# Nanobody mutations at the strand-and-loop surface of a Hint domain

The surface covered by the nanobody was a patch of β-strands and neighbouring loops on a Hedgehog/Intein (Hint) domain-containing protein from Pseudooceanicola marinus. All structures and effects on binding described here came from computation rather than experiment.

Target sequence: MHPEYAKSYPARNSSGARHAAVIPSDSTDLPVRPRALYVGTGGDLALRDAAGVVAIRRNVAAGTEIAFEAVRVMATGTTASDILAIW

Starting nanobody (VHH): QVQLVESGGGLVQAGGTLKLSCAASGSLSDFDILAWYRQAPGKQRELVASIKSNGGTRYADSVKGRFTISKDNAENTLYLRMNSLKPEDTAVYYCKAARIRDGKLYEYWGQGTQVTVSS

Structure prediction before any mutation:
């Protein structure tokens, strides 16, 4: 790879695994844009995307990791719990 | 067009109990979440308690152990039982119902009921 490409693509996939507990909210965006969400206790998961669209993922199994850059985890429509944002 | 009407507010002495009611014009089962919020003068409106469609509840730390949210689907009524009231619980209390339909969040609010707790 050309050295200039290496400088132009900082190691965003090398940012280290970080995570934090999510408190679902209808009014507050996640403080950090996650690479994924982990669901500890299964249920429905309502997510808002960057376009402002809210959709409910039904019956998300416990232990599921969802690769989605959610802007917000909605309180409305979310029955899953023990949710971690991963980035 | 969902209408929510709160009642049961009033003046009460510290240590007292009140039970707030919120009557809905439609079925409570149509909502993804039901909640009580409150707003004291000069403060932002804050979540007090919520109950989700699966029965899961959440409480603000300041009311945990003292307040209980519940609902009665047969009466289409949401309740907030408030025990061990403190002057800092003085606020207008609002009922909220919300649901997601067609990619959008719909929120419905009552007009509020005043709760005043005297020392």
């Amino acid at each position: 790879m050309h050295p200039e490409y290496a400088k132009s693509y900082p190691a965003r996939n090398s940012s280290g695994a970080r995570h934090a507990a999510v408190i679902p909210s209808d009014s507050t965006d996640l403080p950090v844009r996650p690479r994924a969400l982990y669901v500890g206790t299964g249920g429905d998961l309502a997510l808002r995307d960057a376009a402002g669209v809210v959709a409910i993922r039904r019956n998300v199994a416990a232990g599921t990791e969802i690769a989605f850059e959610a802007v917000r985890v909605m309180a409305t429509g979310t029955t899953a719990s023990d949710i971690l944002a991963i980035w | 067009q969902v209408q929510l009407v709160e009642s049961g507010g009033g003046l009460v002495q510290a240590g007292g109990t009140l039970k707030l009611s919120c009557a809905a014009s439609g079925s409570l089962s149509d909502f993804d979440i039901l909640a009580w919020y409150r707003q004291a003068p000069g403060k932002q409106r804050e979540l007090v308690a919520s109950i989700k469609s699966n029965g899961g509840t959440r409480y603000a730390d300041s009311v945990k152990g003292r307040f209980t949210i519940s609902k009665d689907n047969a009466e289409n009524t949401l309740y907030l039982r408030m025990n061990s009231l403190k002057p800092e619980d003085t606020a207008v209390y609002y009922c909220k119902a919300a649901r997601i339909r067609d990619g959008k969040l719909y929120e419905y609010w009552g007009q509020g009921t005043q709760v005043t707790v005297s020392s």

Residues were numbered sequentially along each chain, not by an antibody scheme. Each design was made from the template, meaning the best-ranked sequence so far. The first template was the starting nanobody, which could not be placed reliably on the target.

## R99T+I100F

The CDR3 pair R99T+I100F ranked worse than the template. It removed a positive charge and exchanged a branched aliphatic side chain for an aromatic ring. Neither sequence had a dependable pose, so contacts could not explain the result.

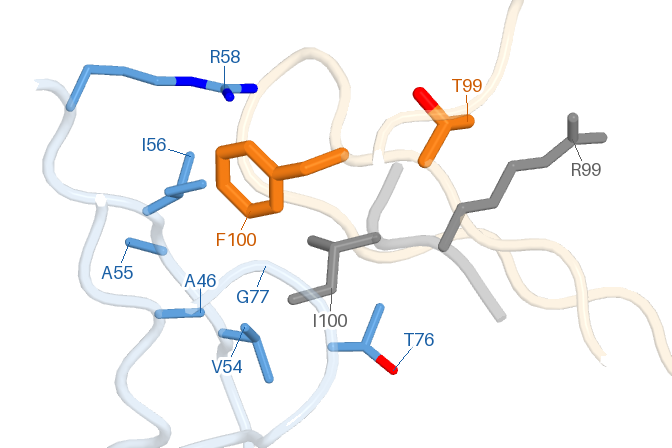
Binder mutations R99T+I100F, with old side chains in gray, new ones in orange, and target residues including V54, I56 and T76 in blue. Dashes in these pictures mark polar contacts in a single prediction; some don't hold up in repeat predictions, and the text doesn't count them.

## A98I

A98I reduced predicted binding. The methyl group at this CDR3 position became a larger, β-branched side chain, and the nanobody's placement remained uncertain.

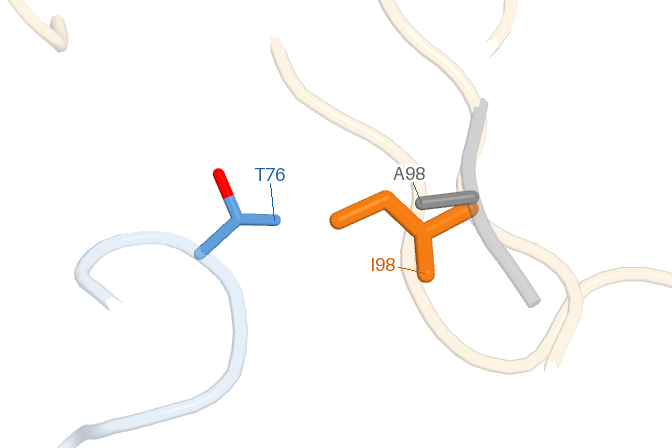
Binder A98I with target T76, the old binder laid onto the new pose.

## K52L+R99P

Combining CDR2 and CDR3 mutations in K52L+R99P gave a worse rank. Both removed a positive charge, and proline also restricted the backbone. No reliable pose emerged, and their effects could not be separated.

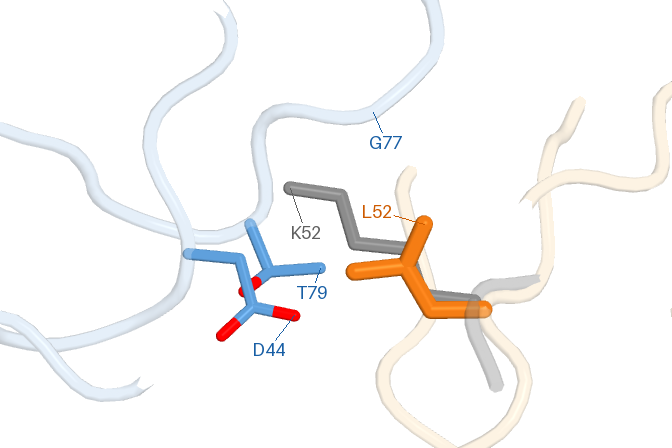
Binder K52L with target D44, G77 and T79, the old binder superimposed on the new pose.

## A98F

With A98F, predicted binding was reduced. Like isoleucine, the aromatic ring served less well than alanine, suggesting that bulk was unwelcome here, although the pose was too uncertain to show why.

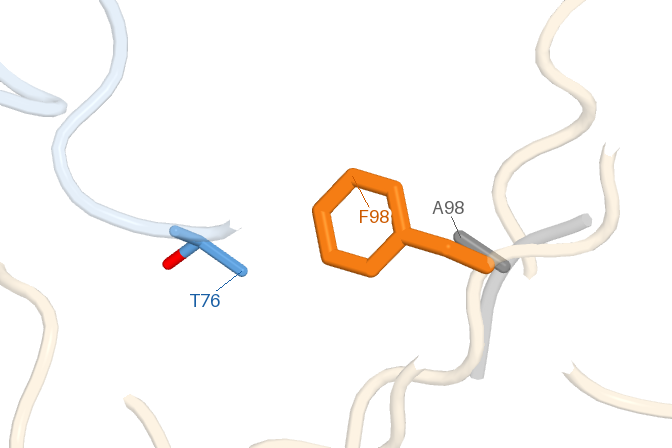
Binder A98F with target T76, the old binder overlaid on the new pose.

## L105R

L105R ranked worse than the template. It replaced a hydrophobic CDR3 side chain with a long, positively charged one, again without a trustworthy model of the interface.

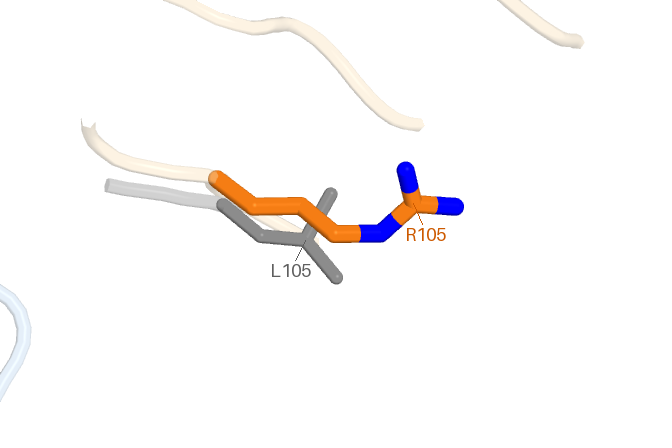
Binder L105R, the old binder laid onto the new pose, with no target residue near enough to draw.

## I100W

Predicted binding fell with I100W. This design tested a large aromatic residue at position 100 on its own, but yielded no dependable contacts to interpret. The starting sequence remained the template.

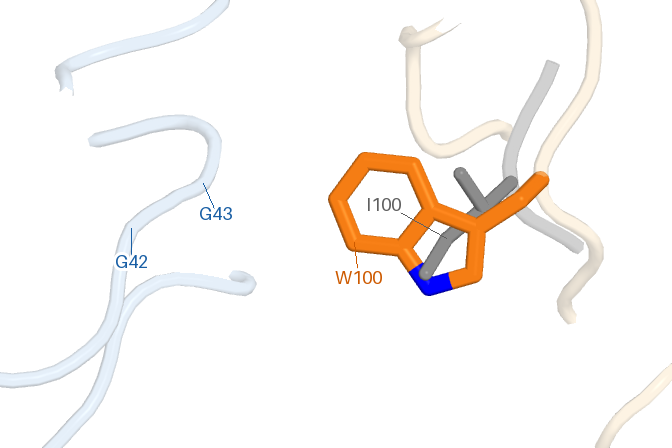
Binder I100W with target G42 and G43, the old binder superimposed on the new pose.

## G103N

G103N improved predicted binding and became the template. The nanobody now adopted a credible pose, in which N103 of CDR3 lay against target V53 and formed a backbone-to-backbone hydrogen bond with target V54. Since that bond did not involve the side-chain amide, the benefit may have come from replacing a flexible glycine and steadying the loop beside the target strand.

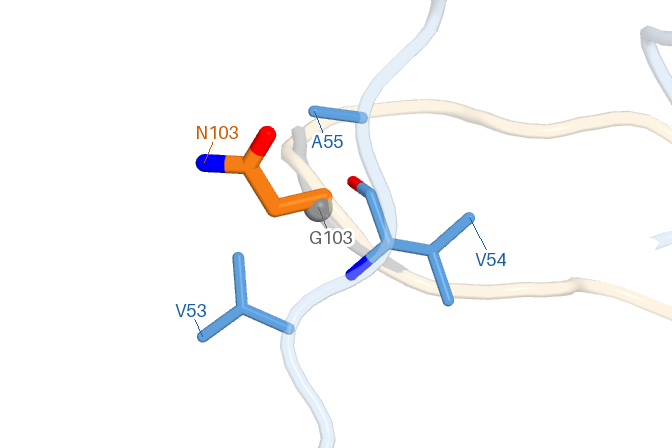
Binder G103N with target V53, V54 and A55.

## K52F+G56I

The CDR2 pair K52F+G56I ranked better and was carried forward. Binder K52 had touched target T78 and hydrogen-bonded to its backbone. F52 gave up that bond but covered target T78 and T79, while binder I56 reached T79 where glycine had made no lasting contact.

Binder R58 also gained a hydrogen bond to the target T79 backbone, whereas binder D32, I33 and N54 lost contact with target G77, A75 and T79, respectively. Nonpolar packing around the threonine methyl groups plausibly outweighed these losses, though the gain belonged to the pair.

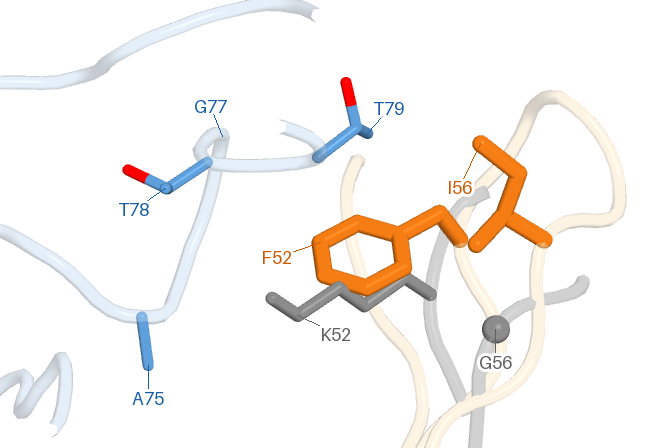
Binder K52F+G56I with target A75, G77, T78 and T79.

## I33R

I33R improved predicted binding greatly and joined the template. In CDR1, isoleucine had rested only against target T76. Arginine kept that contact, reached target A75 and formed a salt bridge with target D26. Its structure probably suited both needs of this site, with an aliphatic stem for the loop and a charged tip for the carboxylate.

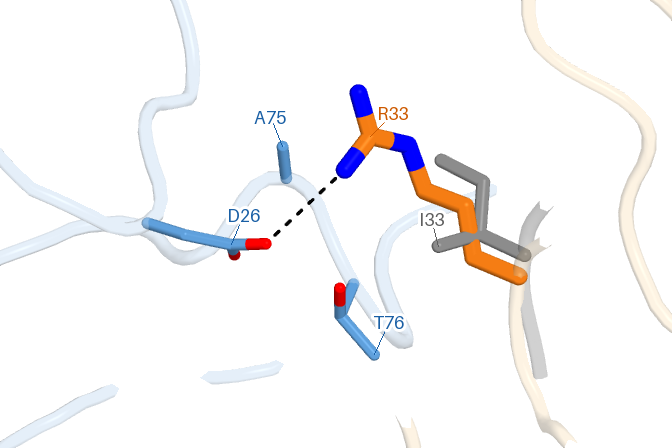
Binder I33R with target D26, A75 and T76.

## A98S+I100Y

A98S+I100Y ranked worse than the template. Both positions kept their packing, 98 against target T76 and 100 against target V54, I56 and T76. Serine added a hydrogen bond to T76, and tyrosine added one to its backbone. However, binder N103 lost its hold on target V53 and V54, so the new polar bonds may have come at the expense of a more useful strand contact.

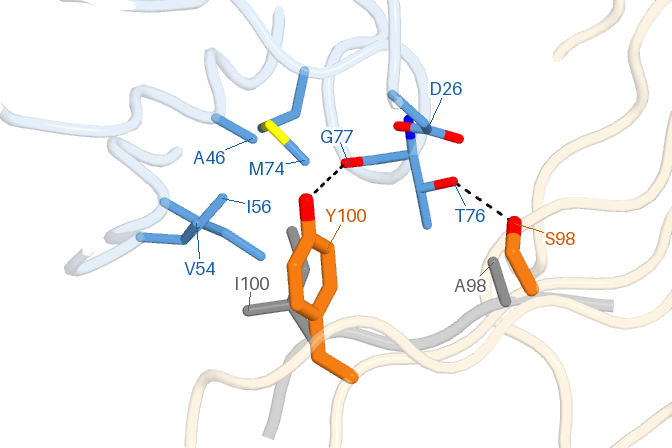
Binder A98S+I100Y with target residues including V54, I56 and T76.

## R58F+N103L

Predicted binding was reduced by R58F+N103L. Binder L103 preserved both the packing against target V53 and the backbone bond with V54. Binder F58, however, made no persistent contact, whereas arginine had touched target T79 and bonded to its backbone. Losing that hydrogen-bond donor was the likelier cause, although neither mutation was tested alone.

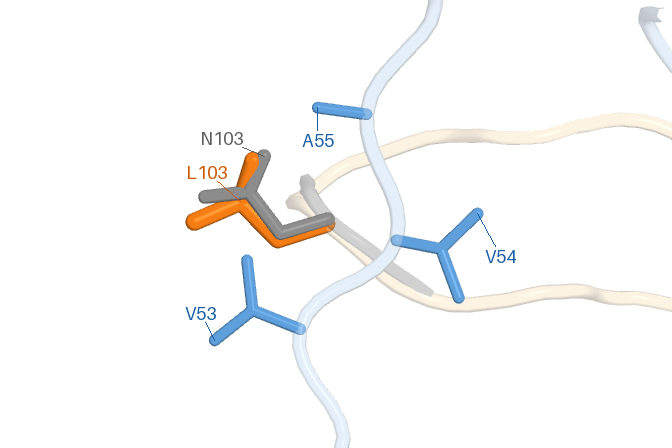
Binder N103L with target V53, V54 and A55.

## L105K

L105K ranked far worse. Lysine touched the same target residues as leucine, D26, M74 and T76, but formed no salt bridge with the aspartate, and binder I56 lost contact with target T79. Together with L105R, this suggested that the position needed hydrophobic packing despite the nearby negative charge.

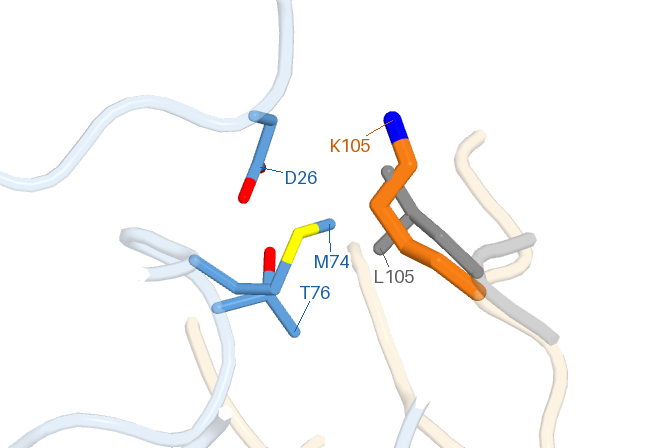
Binder L105K with target D26, M74 and T76.

## A98Y+R99S

A large reduction in predicted binding followed A98Y+R99S. Binder Y98 still met target T76, while S99 lost only a glancing contact with it. Elsewhere, binder R33 lost target A75, binder F52 lost target T78, and the salt bridge from binder K96 to target D26 disappeared. The bulky tyrosine may have displaced its neighbours, in keeping with A98I and A98F, but a contribution from R99S could not be excluded.

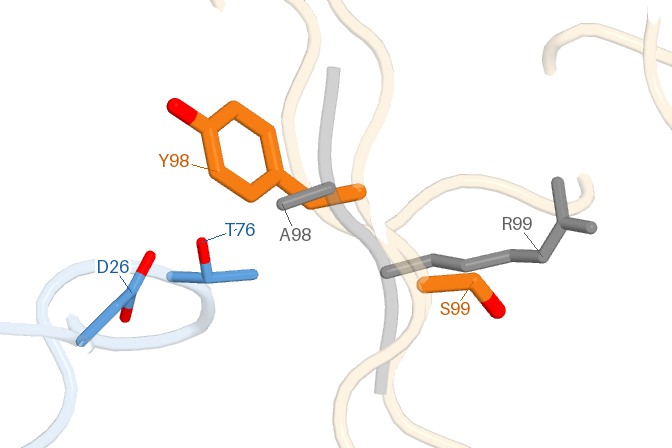
Binder A98Y+R99S with target D26 and T76.

## D32Y

The CDR1 mutation D32Y ranked far worse than the template. Aspartate had only grazed target T76, whereas tyrosine hydrogen-bonded to target D44 and lay against target I56 and G77. These added contacts did not explain the decline.

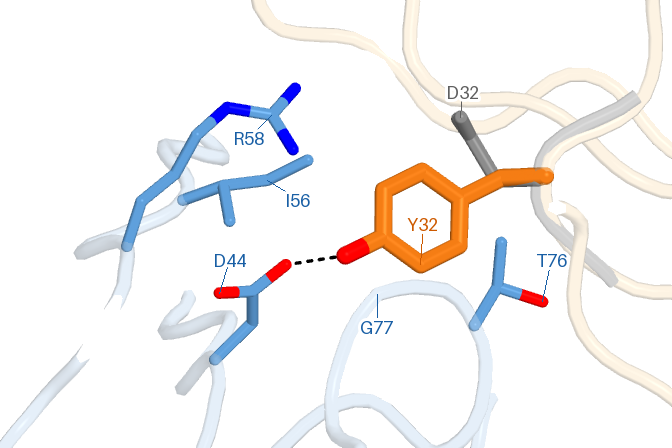
Binder D32Y with target D44, I56, R58, T76 and G77.

## F52L

F52L sharply reduced predicted binding. Leucine retained target T79 but no longer reached T78. Binder N54 gained contact with T79, while binder R58 lost both its packing and its hydrogen bond there. This single mutation showed that phenylalanine mattered in the template, probably because its broad ring spanned the threonines and helped position the rest of CDR2.

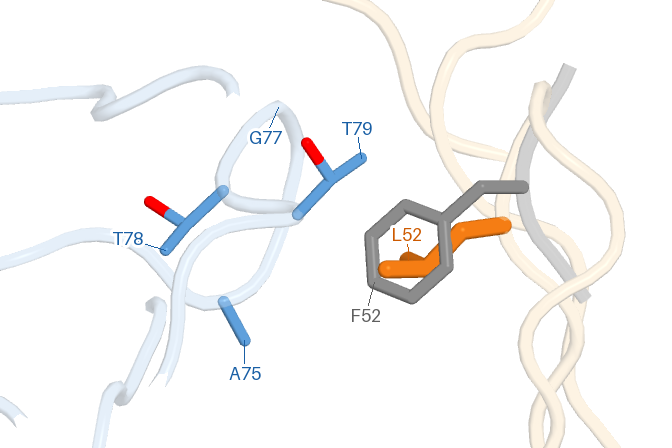
Binder F52L with target A75, G77, T78 and T79.

## R99L

R99L left predicted binding essentially unchanged and was not adopted. Arginine and leucine each merely brushed target T76, consistent with a peripheral position whose charge contributed little.

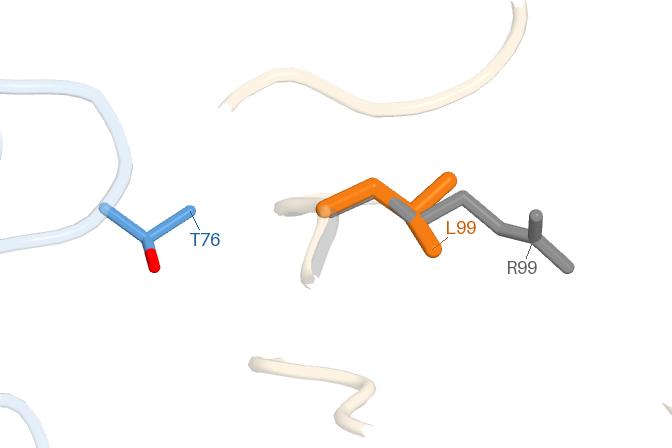
Binder R99L with target T76.

## I33R+K52F+G56I+G103N

The best design overall carried I33R+K52F+G56I+G103N. It ranked far better than the starting nanobody, and its interface was predicted with confidence.

Final sequence: QVQLVESGGGLVQAGGTLKLSCAASGSLSDFDRLAWYRQAPGKQRELVASIFSNGITRYADSVKGRFTISKDNAENTLYLRMNSLKPEDTAVYYCKAARIRDNKLYEYWGQGTQVTVSS

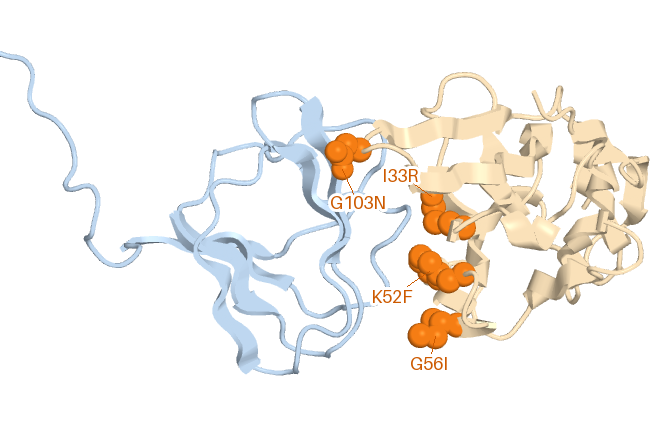
The whole final complex, with the target in pale blue, the binder in pale orange and side chains that differ from the start as orange spheres.

## What the target wanted from a binder

The predictions favoured positive charge directed at target D26, supplied by salt bridges from binder R33 and K96. Binder E107 placed a like charge near that aspartate, a possible liability that was never tested. At target T78 and T79, the preferred CDR2 combined an aromatic F52, an aliphatic I56 and an R58 able to donate a hydrogen bond to the backbone.

In CDR3, the predictions favoured a small A98 against target T76, an aliphatic I100 across target V54, I56 and T76, and a hydrophobic L105 against target D26, M74 and T76. Asparagine was preferred to glycine at binder position 103, where the backbone paired with target V54.

The binder changes to avoid were bulk at 98, aromatic rings at 100, positive charge at 105, leucine at 52 and tyrosine at 32. Position 99 tolerated leucine without benefit. Additional contacts did not by themselves improve predicted binding, and the best-ranked design engaged the target's aspartate, threonine-rich loop and strand together.